How does a protein grip a surface where greasy side chains lie among polar groups? Covering the former sheds water favorably, while burying the latter without a partner carries a cost. That was the problem posed by a patch of strands and loops on a WYL domain-containing protein from Pullulanibacillus.

The target sequence was: MAIKKHVGDIIEMIYLDQHGDMSQRTIKVISQRGALLVAYCYTKQSIRTFSTDNILSWKLIKRATVAS

The starting nanobody was: QVQLVESGGGLVQAGGSLRLSCAASGRIDSTYAMGWFRQAQGKEREFVATIAWLGGPTYYTNSVKGRFTISRDDATNTVYLQMNSLKPEDTAIYYCAARRLSVLGRVSDPEKYAYWGQGTQVTVSS

Nothing was measured at the bench: every structure and outcome was computed. Numbering ran sequentially along each chain, without an antibody scheme. All substitutions were in the nanobody, and each variant was built on and compared with the best design so far, the template.

The first variant combined Y59F in CDR2 with L101I and L104F in CDR3, and was a better predicted binder. F59 gave up tyrosine's hydrogen bond to the target's H19 backbone but still lay against H19 and G20. I101 reached beyond target L56 to I14 and M22, while F104 added target Q24 to I14 and S23. Broader nonpolar coverage plausibly outweighed the lost bond, and this became the template.

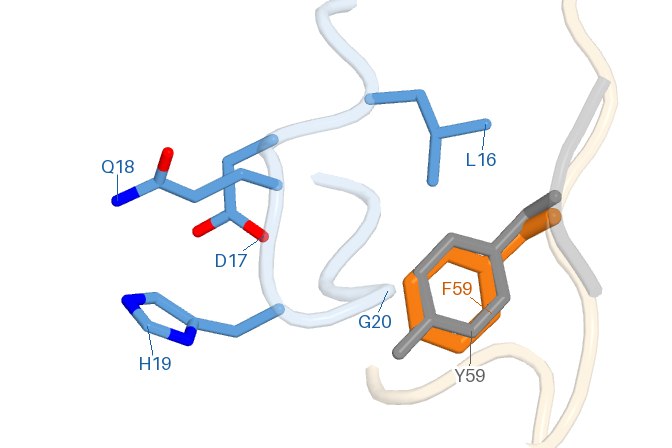
Y59F beside target residues L16 to G20, with the old side chain gray, the new one orange and the target blue. In every panel, a dashed line is a polar contact in that particular model; the discussion ignores those that don't recur across predictions.

Together, I101L, G105E and R106K were predicted to diminish binding sharply. No reliable complex emerged to inspect. G105 had made a backbone hydrogen bond with target M22, and glutamate there might have been crowded, or repelled by the target's D21.

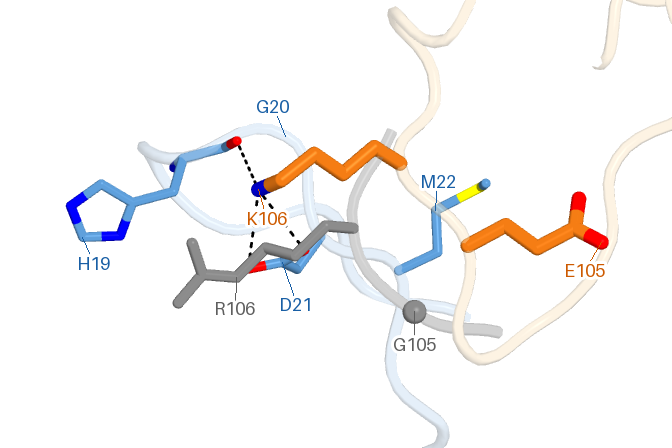
R106K and G105E with target H19, G20, D21 and M22.

Pairing A33L in CDR1 with R106K was predicted to boost binding. Leucine reached target M22, where alanine had made no lasting contact. Lysine kept arginine's contact with target D21 and added a hydrogen bond to the H19 backbone. Either could have helped, and both were carried forward.

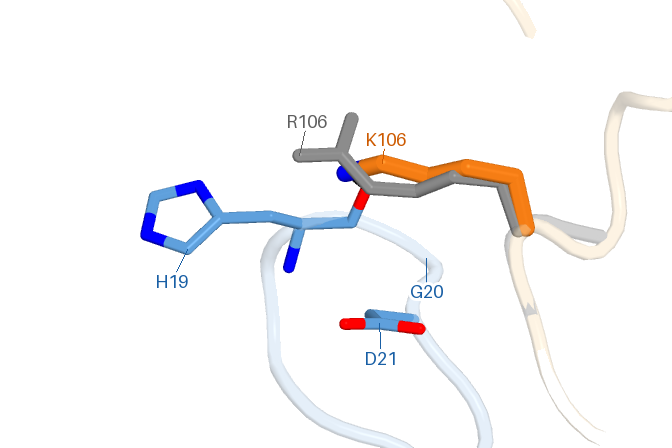
R106K with target H19, G20 and D21.

Restoring two original residues, with F59Y and I101L, gave a poorer predicted binder. Tyrosine added contact with target L16 but did not recover its hydrogen bond. Leucine kept only target L56, losing I14 and M22, which suggested that isoleucine's branching suited this hydrophobic cluster better.

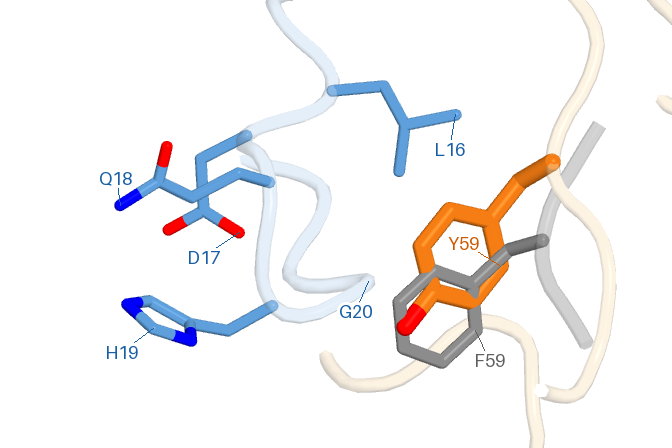
F59Y with target residues L16 to G20.

With L33P, R100I and F104I, predicted binding diminished steeply. Proline only grazed target M22, and position 100 had little contact either way. I104 traded target I14 for M22, while the binder's I101 lost both. Other binder residues settled against M22, apparently without making up the loss.

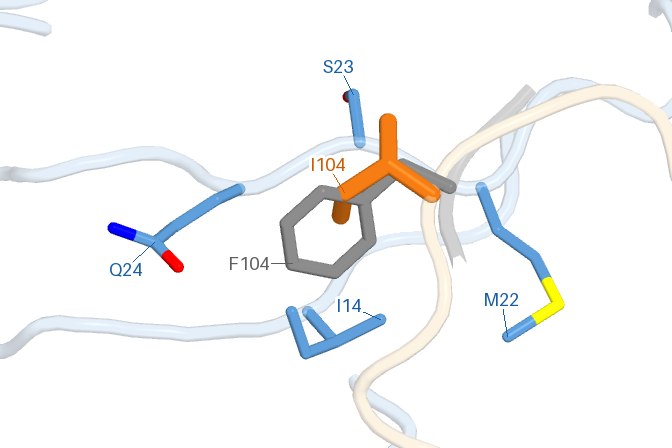
F104I with target I14, M22, S23 and Q24.

S102W with K106R left predicted binding essentially unchanged, and the template stayed. Tryptophan, for all its bulk, only brushed target I14, as serine had. Arginine kept target D21 but lost the H19 hydrogen bond, so that bond seemed dispensable, at least in this combination.

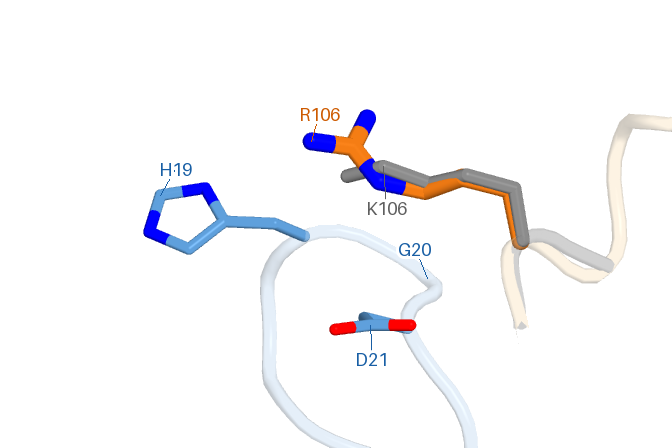
K106R with target H19, G20 and D21.

The variant carrying P57V, R99Q, V103G and G105D was a much poorer predicted binder. Valine exchanged target L16 for D53, and position 99 remained marginal. D105 kept the backbone bond to target M22, and G103 gained one to Q24. However, the binder's F104 lost target I14 and S23, and its I101 lost M22, suggesting that CDR3 had shifted unfavorably.

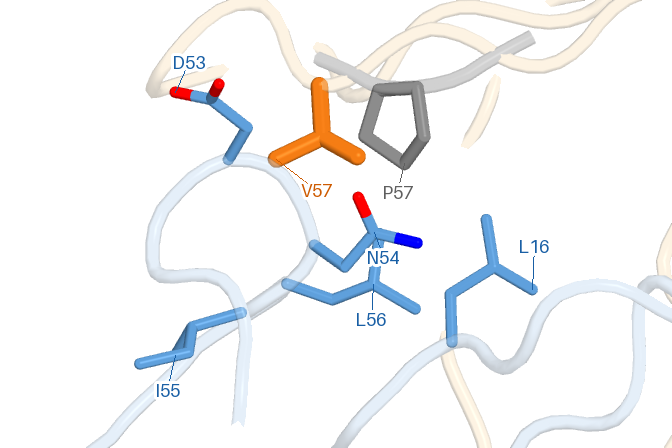
P57V with target L16 and D53 to L56.

L33K and F59S also diminished predicted binding severely, leaving no trustworthy pose. Lysine put a charge where leucine had met target M22, and serine removed the ring covering target H19 and G20. Either loss of nonpolar contact could have been responsible.

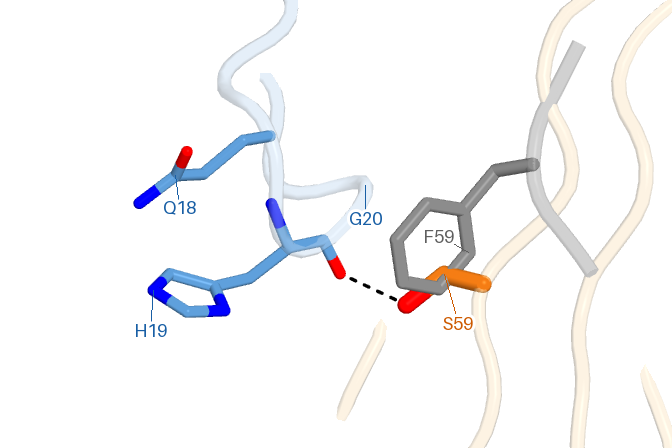
F59S with target Q18, H19 and G20.

A poorer predicted binder came from combining L33I, F59Y, I101L and K106R. Isoleucine scarcely reached target M22, L101 again retreated to target L56, and arginine lost the hydrogen bond to target H19. Tyrosine did bond to that backbone this time, but the set still fell short, plausibly through thinner hydrophobic packing.

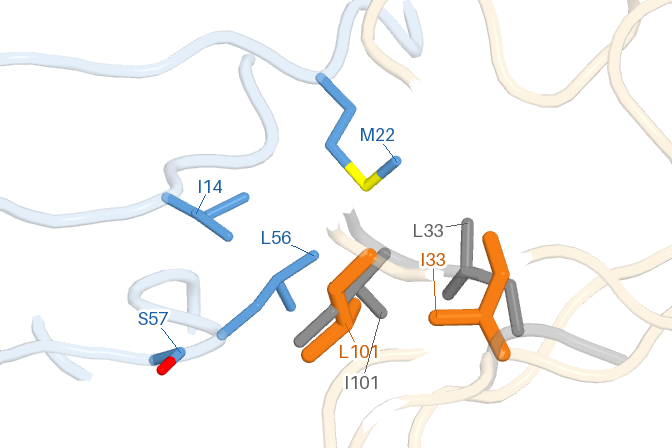
I101L and L33I with target I14, M22, L56 and S57.

M34I, L54S, P57V and V103I were together predicted to boost binding, and became the new template. Positions 34 and 54 made no lasting target contact, I103 only skimmed target M22 as valine had, and V57 kept proline's partners, target L16, N54 and L56. The binder's V107 gained target L16, but the contacts did not really explain the improvement. Still, valine at 57 was evidently compatible with a better design.

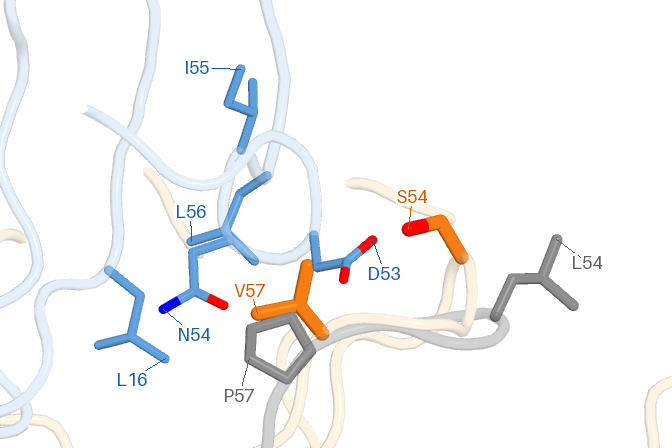
P57V and L54S with target L16 and D53 to L56.

Introducing V57L and K106V produced a far poorer predicted binder, which could not be placed with confidence. In this template, K106 formed a salt bridge with target D21 as well as its H19 hydrogen bond, and valine could supply neither. The longer leucine at 57 may also have fitted badly.

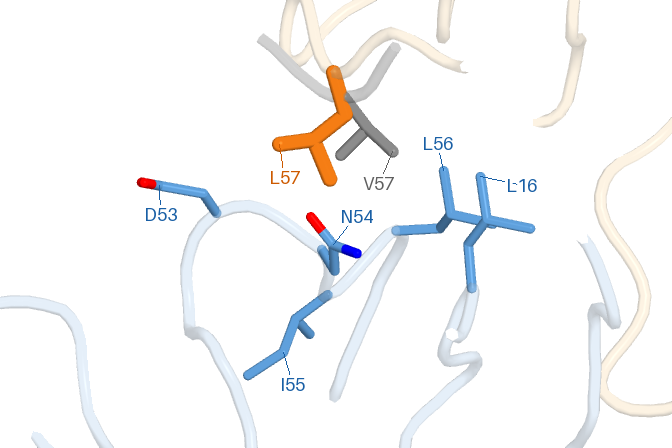
V57L, laid onto the template's pose, with target L16 and D53 to L56.

The pair G56L and F104P was predicted to diminish binding. Position 56 remained at the fringe of target D53. Phenylalanine had spanned target I14, M22, S23 and Q24, whereas proline hardly met even M22, making the missing ring the likelier cause.

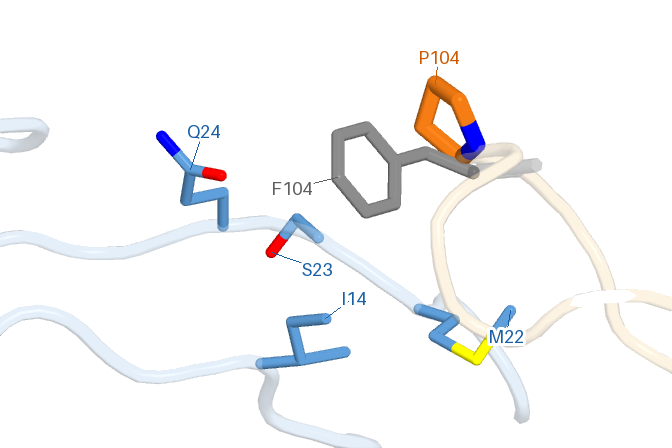
F104P with target I14, M22, S23 and Q24.

Predicted binding diminished drastically with A52W, V57E, F59K and K106Q, and no dependable pose was found. Tryptophan added bulk near target L56, charges replaced two nonpolar contact residues, and glutamine removed the positive partner of target D21. Blame could not be assigned among them.

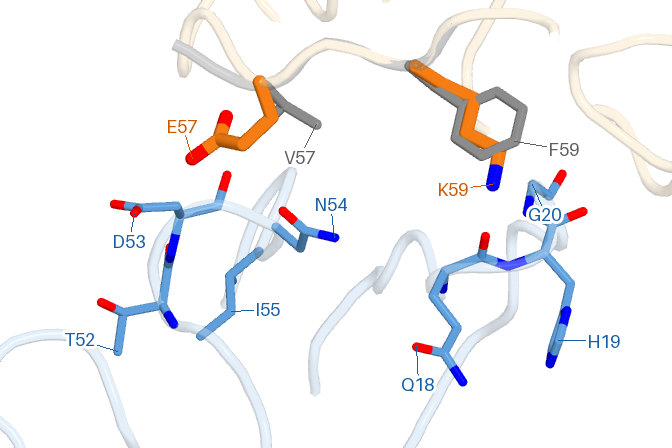
V57E and F59K, laid onto the template's pose, with target Q18 to G20 and T52 to I55.

L33I, V57S, F59L and F104I made another much poorer predicted binder. I33 held on to target M22, but serine traded valine's packing for a hydrogen bond to the target's D53 backbone, and L59 merely grazed target L16 and G20. I104 lost target I14 and Q24. As in the earlier F104I variant, the binder's I101 lost I14 and M22, hinting that the ring helped position its neighbor.

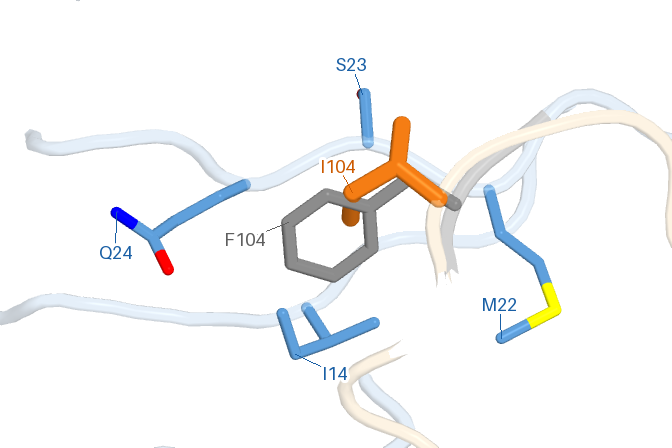
F104I with target I14, M22, S23 and Q24.

Combining G56K, I103H and V107Y was predicted to diminish binding greatly. Lysine found no steady partner, and histidine stayed marginal. Y107 preserved valine's contacts with target L16 and G20, including the G20 backbone bond. Yet the binder's V57 lost L16, and its F59 lost H19 and G20, perhaps because the larger residues displaced CDR2.

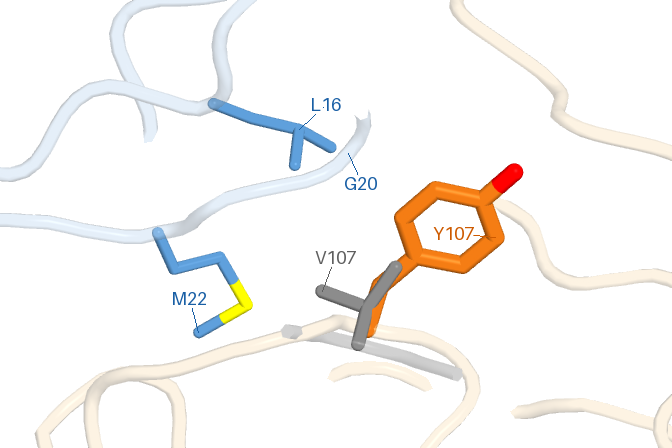
V107Y with target L16, G20 and M22.

V57F with F59H was likewise a far poorer predicted binder. Both positions kept their target partners, so contacts alone did not explain it. Phenylalanine may have been too bulky at 57, or histidine too polar at 59.

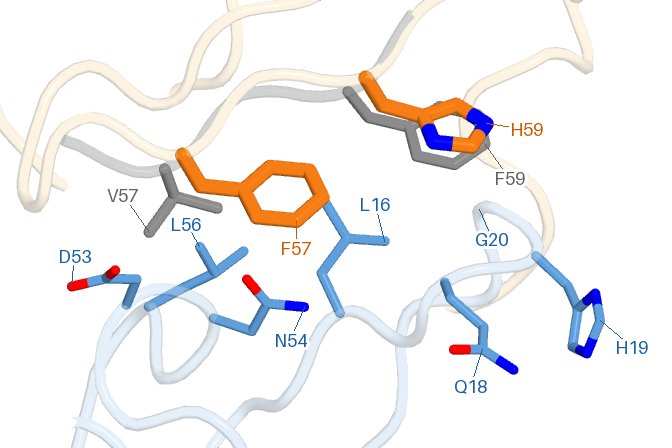
V57F and F59H with target L16, Q18 to G20, D53, N54 and L56.

The best design overall was therefore the template carrying A33L, M34I, L54S, P57V, Y59F, L101I, V103I, L104F and R106K. It was a far better predicted binder than the starting nanobody, with a confidently modelled interface.

Its sequence was: QVQLVESGGGLVQAGGSLRLSCAASGRIDSTYLIGWFRQAQGKEREFVATIAWSGGVTFYTNSVKGRFTISRDDATNTVYLQMNSLKPEDTAIYYCAARRISIFGKVSDPEKYAYWGQGTQVTVSS

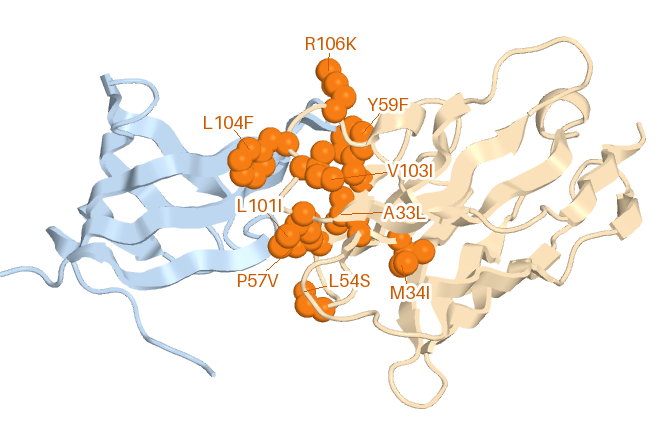
The whole final complex, with the target pale blue, the binder pale orange and side chains that differ from the start as orange spheres.

So what did this target want? Substitutions always came in groups, which left individual preferences as inferences. The predictions favored nonpolar coverage of the target's I14, L16, M22 and L56, using leucine at binder position 33, a compact valine at 57 and isoleucine at 101. They also favored phenylalanine at 59, over the target's H19 and G20, and at 104, across I14 and M22 to Q24.

That packing surrounded a few polar links: backbone hydrogen bonds from the binder's G105 and V107 to the target's M22 and G20, and a positive side chain at 106 beside target D21. Lysine served there in the best design, though arginine was tolerated.

The predictions disfavored variants with charges at 33, 57, 59 or 105, extra bulk at 57 or 107, leucine at 101, a neutral residue at 106, or either phenylalanine replaced. Above all, they argued against giving up hydrophobic fit for an extra hydrogen bond.